# Editing a nanobody against a putative pterin-4-alpha-carbinolamine dehydratase

Target, a putative pterin-4-alpha-carbinolamine dehydratase from Cyanophyceae: MSELLSEASIKEKISSLTDWDKIGTSLRRTKKLENFVEAIAFVNKLVEPAEVANHHPDISISYNKVTINLTTHDAGGLTQKDFDLAKVISQIE

Starting nanobody, numbered sequentially along the chain: EVQLVESGGGLVQTGDSLRLSCAASGSLSDDAGMAWFRQAPGKQRELVARVRLGEPPKYADFAKVRFTISRDTAKQTVYLQMSSLRPEDTAVYYCAVFQRETLYWGQGTQVTVSS

Modelled complex:
Amino acid sequence: MSELLSEASIKEKISSLTDWDKIGTSLRRTKKLENFVEAIAFVNKLVEPAEVANHHPDISISYNKVTINLTTHDAGGLTQKDFDLAKVISQIE
Amino acid sequence: EVQLVESGGGLVQTGDSLRLSCAASGSLSDDAGMAWFRQAPGKQRELVARVRLGEPPKYADFAKVRFTISRDTAKQTVYLQMSSLRPEDTAVYYCAVFQRETLYWGQGTQVTVSS
């Protein structure tokens, strides 16, 4: 069961995610790649962790920039699932 | 830290069954996401099946009828029972575990299905 994190817990957890921002009730990261081919390659690397976790980000691509948004919709905000997946995604190049 | 070892692959004939096993060493949470993926020559790795505590198993369309994923929590092992195997099932099968902040992979086990 996914439970909403408290604001104190979120503040603590976000401090260890240097490449993510808290935007409203979501975590957001934008990664700039060298070109469109590399942006698509990066997006494809997100599939496996999302599938295994059964937790899927919202993803948008603008040419060589990939924006990733994570939230737990059925909880109405941020849960541990969001931070776990964000950390895995941060390790993907 | 979790280390994953797949076993049970091999050469079989069309129509045969195989059971793949993935044993996890180290500390494995009951809440871990566990899955099987496969990669055929020249293709991208694709999900076969996934199981997570409190959620129904998920299967790729090609696996829904012929394959069953299961988990033995006491042995820290996930299984893939494959039935009615076909040549297009030929691939390296990989075990994956998502736990906390990490996605772990096994080294893979080859399944080859001959006509």

All structures and binding effects here are computed, not measured, and may be mistaken.

## E55→Y, F98→Y and R100→E

The binder's E55, in CDR2, hydrogen-bonds to target N54 and forms a salt bridge with target K81. In CDR3, F98 rests on target P49, V52, A53, D84, L85 and V88, while R100 grazes target D84.

With these edits installed, the nanobody is predicted to bind far worse than the starting design. No reliable pose emerges. A lost salt bridge, a hydroxyl on a greasy patch and an acid near target D84 could each contribute.

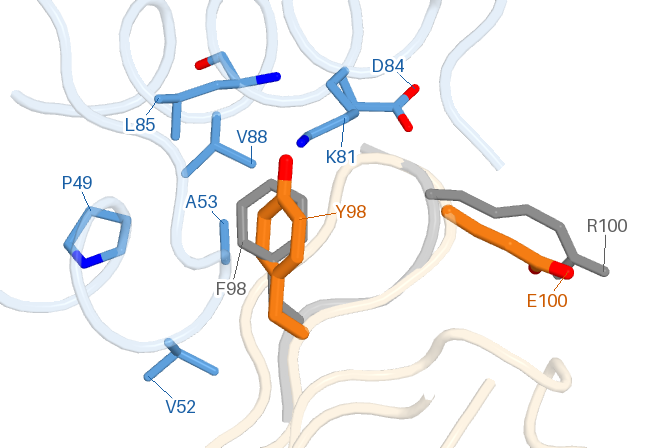
F98→Y and R100→E near target P49, V52, K81, D84 and V88, with old side chains gray, new ones orange and target residues blue. Each close-up shows one of several predicted models, with close polar atoms joined by dashes; the text counts only contacts that most of the models share.

## F98→N

This edit puts a small polar amide in place of the ring that covers the mostly nonpolar patch around target V52 and V88.

Predicted affinity falls far below that of the current lead, still the starting design. The binder has no dependable placement, probably because asparagine covers less of the patch and finds few hydrogen-bond partners there.

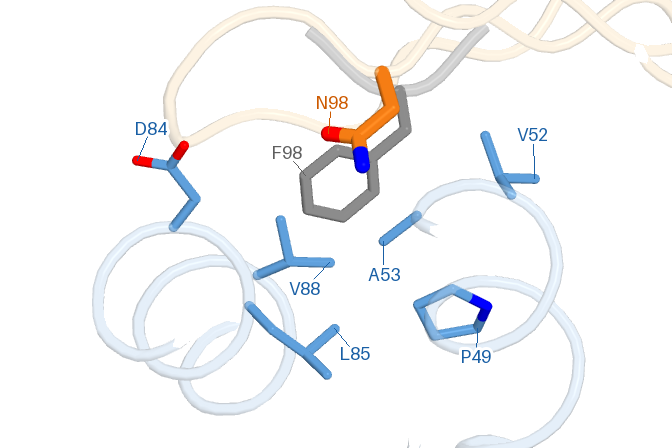
F98→N beside target P49, V52, A53, L85 and V88.

## F98→W

The same ring, lying between target V52 and V88, now becomes a larger indole.

The computed effect on binding is strongly unfavorable, and the docking becomes uncertain. Tryptophan is hydrophobic too, so the likely problem is its size or shape.

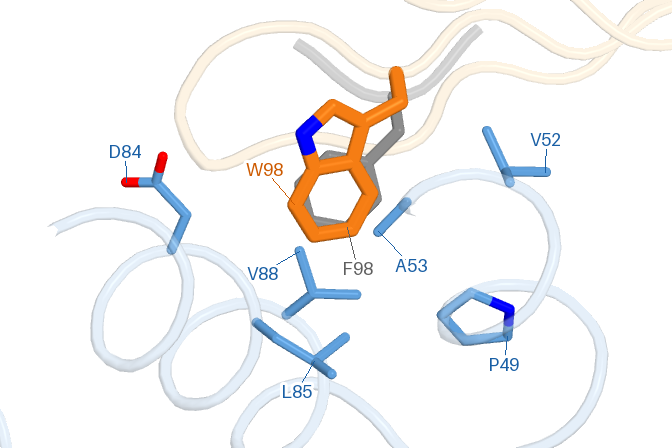
F98→W beside target P49, V52, A53, L85 and V88.

## E101→Y

E101, in CDR3, leans on target K87 and holds its negative charge close to that of target D84.

With tyrosine in place, the model expects a weaker binder. Y101 touches both D84 and K87 of the target, and the repulsion is gone, so the contacts do not explain the decline. Removing the charge is apparently not enough.

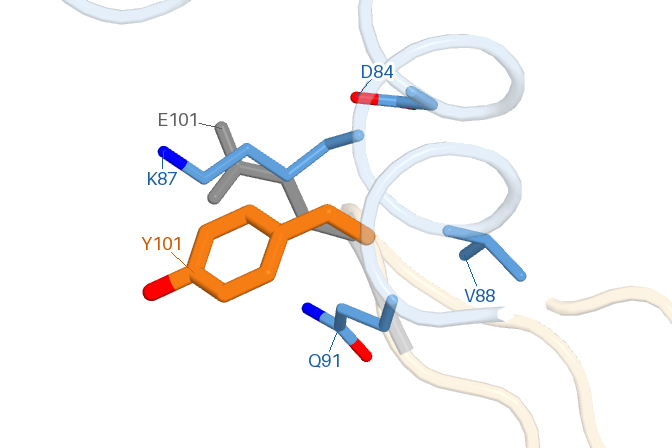
E101→Y with target D84, K87, V88 and Q91.

## L103→V

L103, in CDR3, sits against target P49 and V52. Valine is one carbon shorter and branches nearer the backbone.

Predicted affinity drops steeply from the current lead. No trustworthy complex forms in the model, perhaps because valine cannot reproduce leucine's fit.

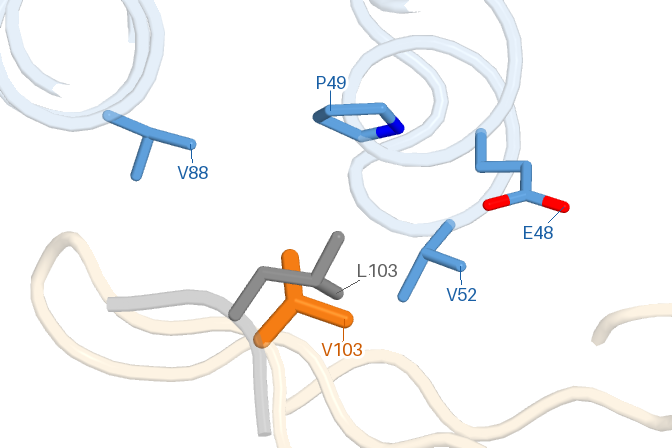
L103→V with target E48, P49, V52 and V88.

## R52→Y, V97→F and R100→K

The binder's R52, in CDR2, hydrogen-bonds to the backbone of target A53 but lies near the like charge of target K81. In CDR3, V97 only brushes target V52, and R100 brushes target D84.

The computed effect on binding is unfavorable. The pose is unresolved, leaving the cause open, though losing arginine's hydrogen bond or crowding position 97 is plausible.

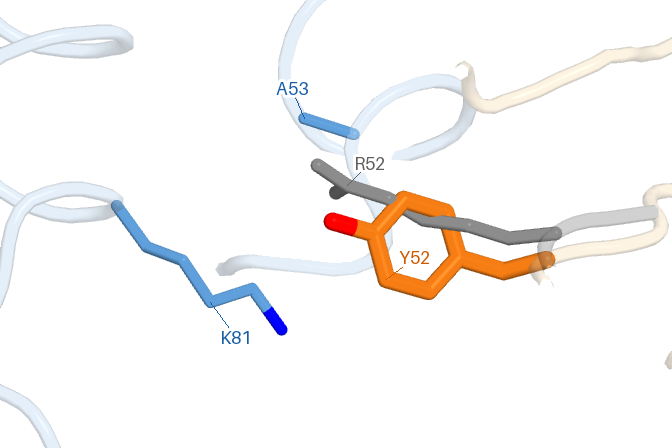
R52→Y near target A53 and K81.

## L103→I

Isoleucine keeps the size and greasiness of the leucine on target P49 and V52, but moves its branch point.

With this edit, the nanobody is expected to bind much more weakly, and it cannot be placed with confidence. Taken with the valine result, this suggests that shape matters here and that branching next to the backbone fits poorly.

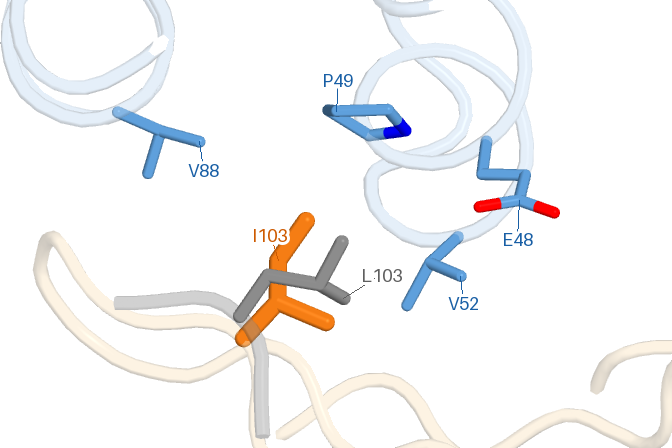
L103→I with target E48, P49, V52 and V88.

## R50→K, A96→R and L103→F

R50, in CDR2, hydrogen-bonds to target N54 and the backbone of target E51, and also touches target V52. In CDR3, A96 skims target V52, and L103 contacts target P49 and V52.

Predicted affinity shows a large decline, with no clear binding mode. Lysine offers fewer hydrogen-bond donors than arginine, and the two enlarged side chains may crowd target V52, but these effects cannot be separated.

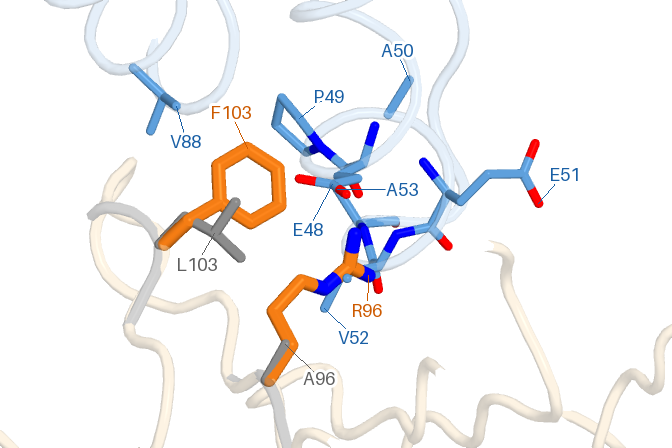
L103→F and A96→R, overlaid on the earlier design's pose, near target P49, E51, V52 and V88.

## F98→I

A smaller, branched aliphatic side chain replaces the ring on target P49, V52, A53, D84, L85 and V88.

The computed effect on binding is strongly favorable, and this design becomes the current lead. I98 keeps all those contacts except P49. Binder R52 now rests on target K81, binder A96 meets target V52, and binder E101 gains a backbone hydrogen bond to target D84. Binder R50 loses its hold on target E51 and V52, and binder E55 packs less against target N54.

Isoleucine probably preserves nonpolar cover while letting CDR3 settle more comfortably. That would fit the losses with both the larger tryptophan and the polar asparagine.

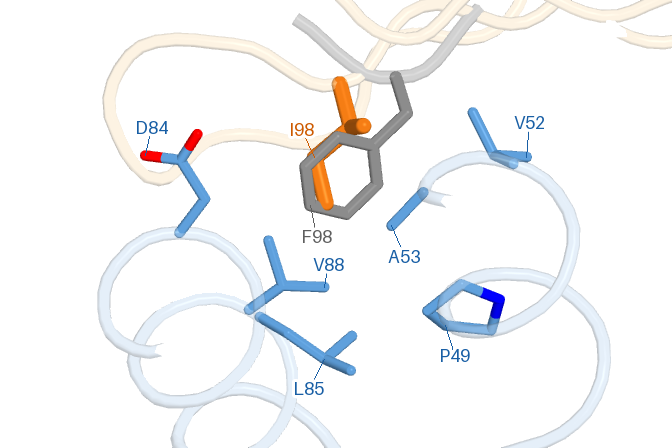
F98→I beside target P49, V52, A53, D84, L85 and V88.

## R100→N

R100 makes only glancing contact with target D84, and this edit removes its positive charge.

With asparagine installed, the nanobody is predicted to bind about as well as the current lead, which stays. N100 makes a backbone hydrogen bond to target D84 without a clear benefit. The arginine's charge seems dispensable.

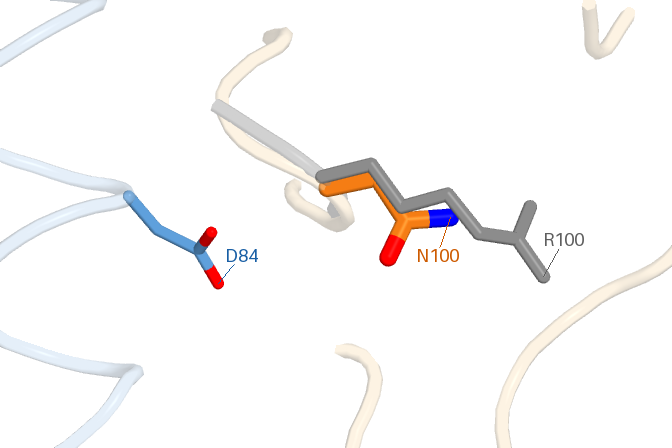
R100→N next to target D84.

## G33→D, R52→K and G54→L

The binder's G33, in CDR1, lightly touches target V52. In CDR2, R52 contacts target K81 and the A53 backbone, and G54 grazes target M1.

Predicted affinity falls far short of the current lead, and no convincing pose remains. An acid beside a valine is a plausible culprit, as is lost glycine flexibility, but no edit is isolated.

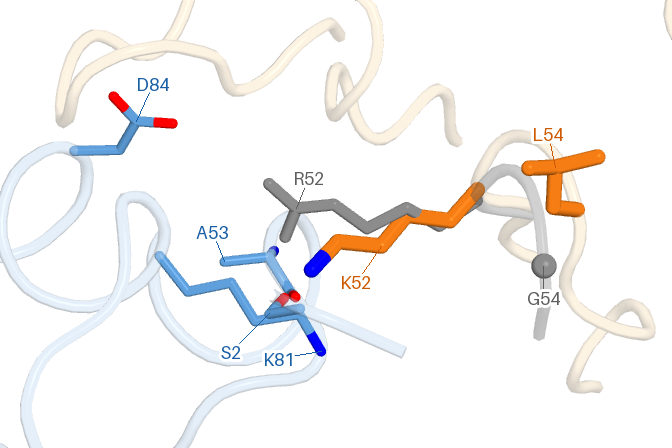
R52→K and G54→L, overlaid on the earlier design's pose, near target S2, A53, K81 and D84.

## G33→A, R100→S and E101→G

Binder G33 and R100 just reach target V52 and D84, respectively. E101 lies against target D84 and K87, with a backbone hydrogen bond to D84.

The computed effect on binding is favorable, and all three edits enter the current lead. A33 packs against target V52, while S100 stays peripheral. G101 makes a backbone-to-backbone hydrogen bond with target V88 and another backbone hydrogen bond to target Q91. Binder R50 now bonds to the backbone of target V52 and A53, and binder K58 replaces E55 as a hydrogen-bond partner of target N54. Binder A96 and I98 lose contact with target V52 and A53, respectively.

Glycine may let the loop approach the helix more closely, while alanine's methyl fills a gap, though the credit belongs to the set.

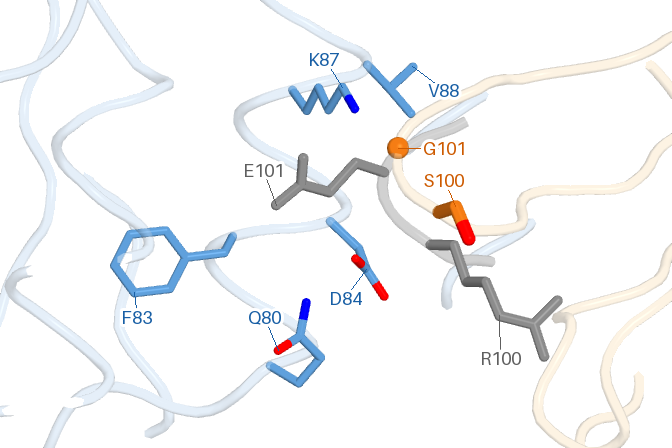
E101→G and R100→S with target Q80, F83, D84, K87 and V88.

## R52→A, L53→N and T102→V

In the binder's CDR2, R52 sits near the like charge of target K81, and L53 has no lasting target contact. T102, in CDR3, skims target V88 and Q91.

With these edits installed, the model expects an equivalent binder, so none is kept. A52 and N53 make no stable contact, and V102 touches as lightly as threonine did. The arginine at 52 appears not to be essential in this setting.

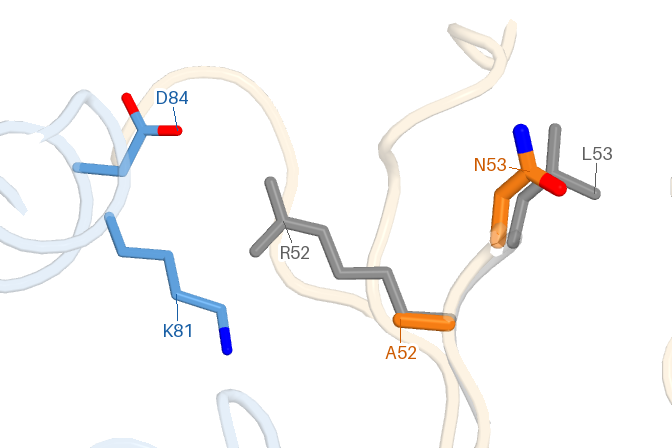
R52→A and L53→N near target K81 and D84.

## L53→N, Q99→S and T102→V

Neither binder L53 nor Q99, in CDR3, holds a steady contact with the target. T102 again starts at the fringe of target V88 and Q91.

Predicted affinity improves, and this design takes over as the current lead. N53 and S99 stay clear of the target, and V102 only grazes V88, but binder L103 now packs against that valine. The gain may come indirectly from loop shape. The previous design shares two of these edits but also changes R52, so Q99→S cannot be credited alone.

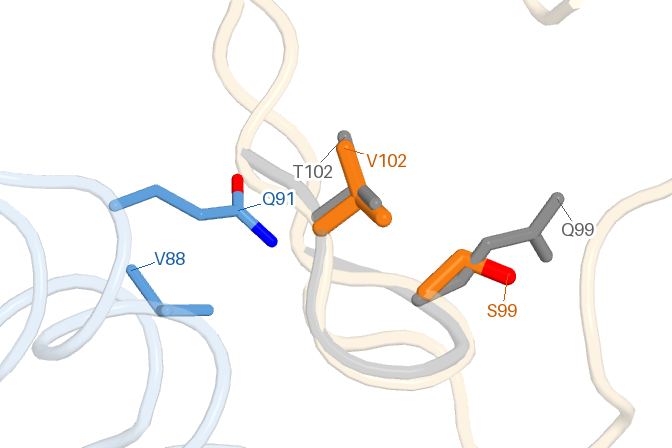
T102→V and Q99→S near target V88 and Q91.

## R50→I, K58→R and V102→I

In CDR2, R50 hydrogen-bonds to the backbone of target V52 and A53, and K58 bonds to target N54. V102 brushes target V88.

The computed effect on binding is unfavorable. I50 touches target V52 and N54, R58 adds a salt bridge to target E51, and I102 remains marginal. Target V52 gains binder A96 and L103 as partners but loses A33 and A35. The new contacts probably fail to repay the hydrogen bonds that isoleucine's side chain cannot make.

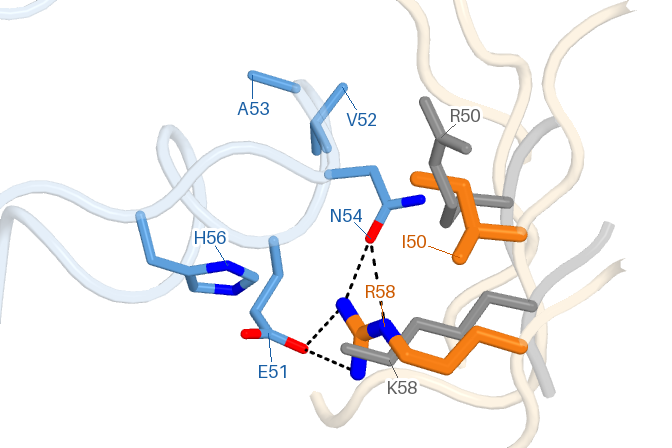
R50→I and K58→R with target E51, V52, A53, N54 and H56.

## I98→V

In the current lead, I98 spans target P49, V52 and V88. This edit trims one carbon.

With valine there, the nanobody is predicted to bind less well. V98 reaches only target V52, suggesting that it is too short to bridge the patch.

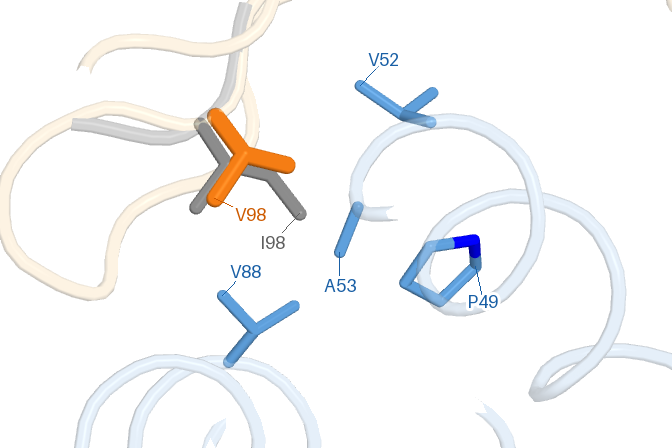
I98→V with target P49, V52, A53 and V88.

## L103→D

L103 now lies on target P49 and V88. Aspartate has a similar branching pattern but carries a negative charge.

Predicted affinity declines sharply, and the model finds no reliable arrangement. Pressing a carboxylate against nonpolar residues likely costs it water and offers no partner in return.

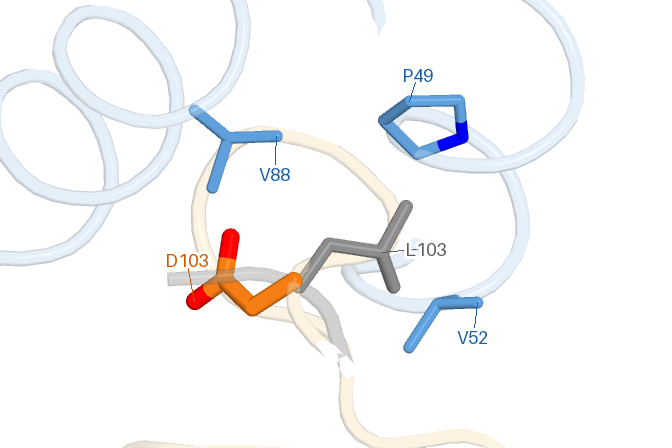
L103→D, overlaid on the earlier design's pose, near target P49, V52 and V88.

## D31→F, A35→I and R52→K

In CDR1, D31 is near the like charge of target D84, and A35 sits against target V52. The binder's R52 leans on target K81.

The computed effect on binding is strongly unfavorable, with the pose left in doubt. Isoleucine may overfill the space by target V52, although either of the other edits could be responsible.

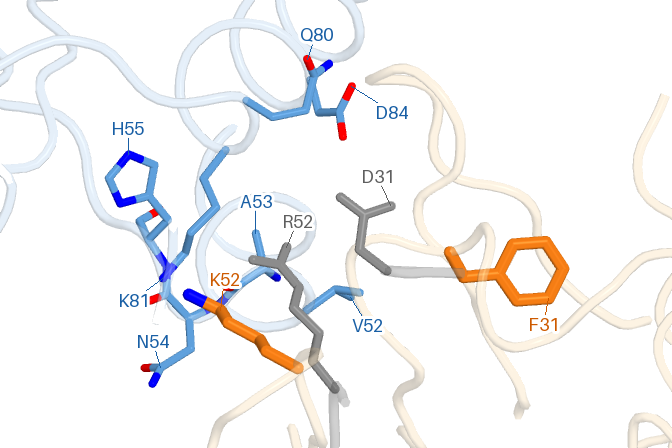
R52→K and D31→F, overlaid on the earlier design's pose, near target V52, A53, K81 and D84.

## R50→S, R52→Y and G101→L

Binder R50 bonds to the backbone of target V52 and A53, and binder R52 touches target K81. G101 makes backbone hydrogen bonds with target D84 and V88.

With these edits installed, the nanobody is expected to be a far weaker binder. S50 hardly reaches the target, while Y52 rests on K81. L101 packs against target D84, K87 and V88 and bonds to Q91, but glycine's two hydrogen bonds are gone. Binder I98 and L103 both lose target V88, suggesting that leucine props the loop away from the helix. The loss of R50's bonds may add to the cost.

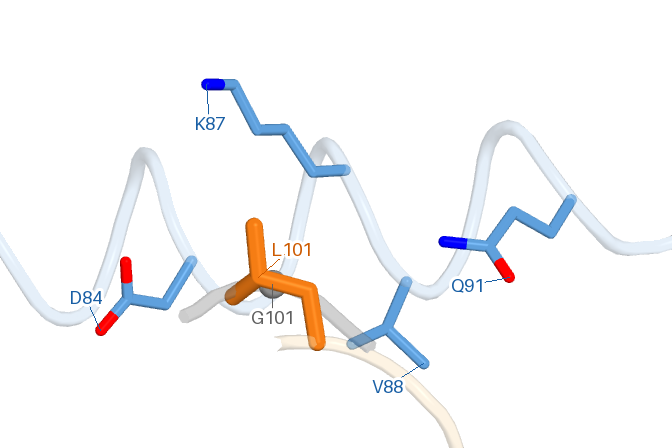
G101→L with target D84, K87, V88 and Q91.

## The overall best design

The best design carries G33→A, L53→N, F98→I, Q99→S, R100→S, E101→G and T102→V. It has a confidently modelled interface and is predicted to bind far better than the starting nanobody.

Final sequence: EVQLVESGGGLVQTGDSLRLSCAASGSLSDDAAMAWFRQAPGKQRELVARVRNGEPPKYADFAKVRFTISRDTAKQTVYLQMSSLRPEDTAVYYCAVISSGVLYWGQGTQVTVSS

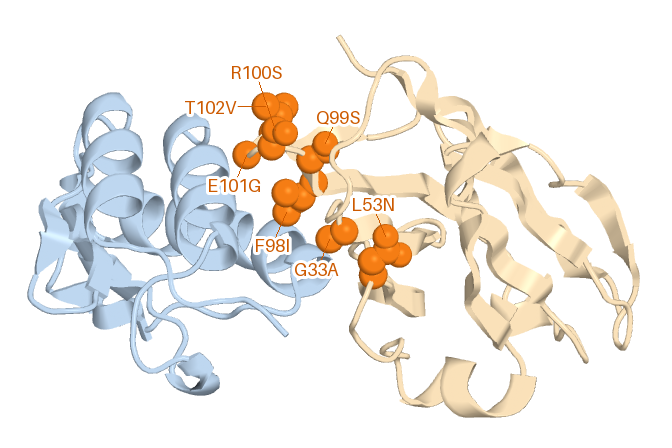
The whole final complex, with the target pale blue, the binder pale orange and side chains that differ from the start as orange spheres.

## What this target wants from a binder

The predictions favor closely fitted nonpolar cover over target P49, V52 and V88. Binder position 98 does best with isoleucine: rings appear too bulky, valine too short and asparagine too polar. Position 103 favors leucine, with even close relatives faring badly. Alanines at 33 and 35 join framework F37 around target V52.

Around this core, the favored design uses binder R50 and G101 to hydrogen-bond with the target's backbone, though the evidence for both comes from combined edits. Binder R45 and E55 form salt bridges with target E48 and K81, binder K58 bonds to target N54, and binder W105 rests on target E48. Position 100 needs no positive charge.

The predictions argue against bulk at binder position 101, polar or charged groups on the nonpolar patch, and giving up R50's hydrogen bonds. Designs that relieve like-charge pairs or add a salt bridge do not necessarily fare better, and the most consistent guide is how well CDR3 fits against the target's helices.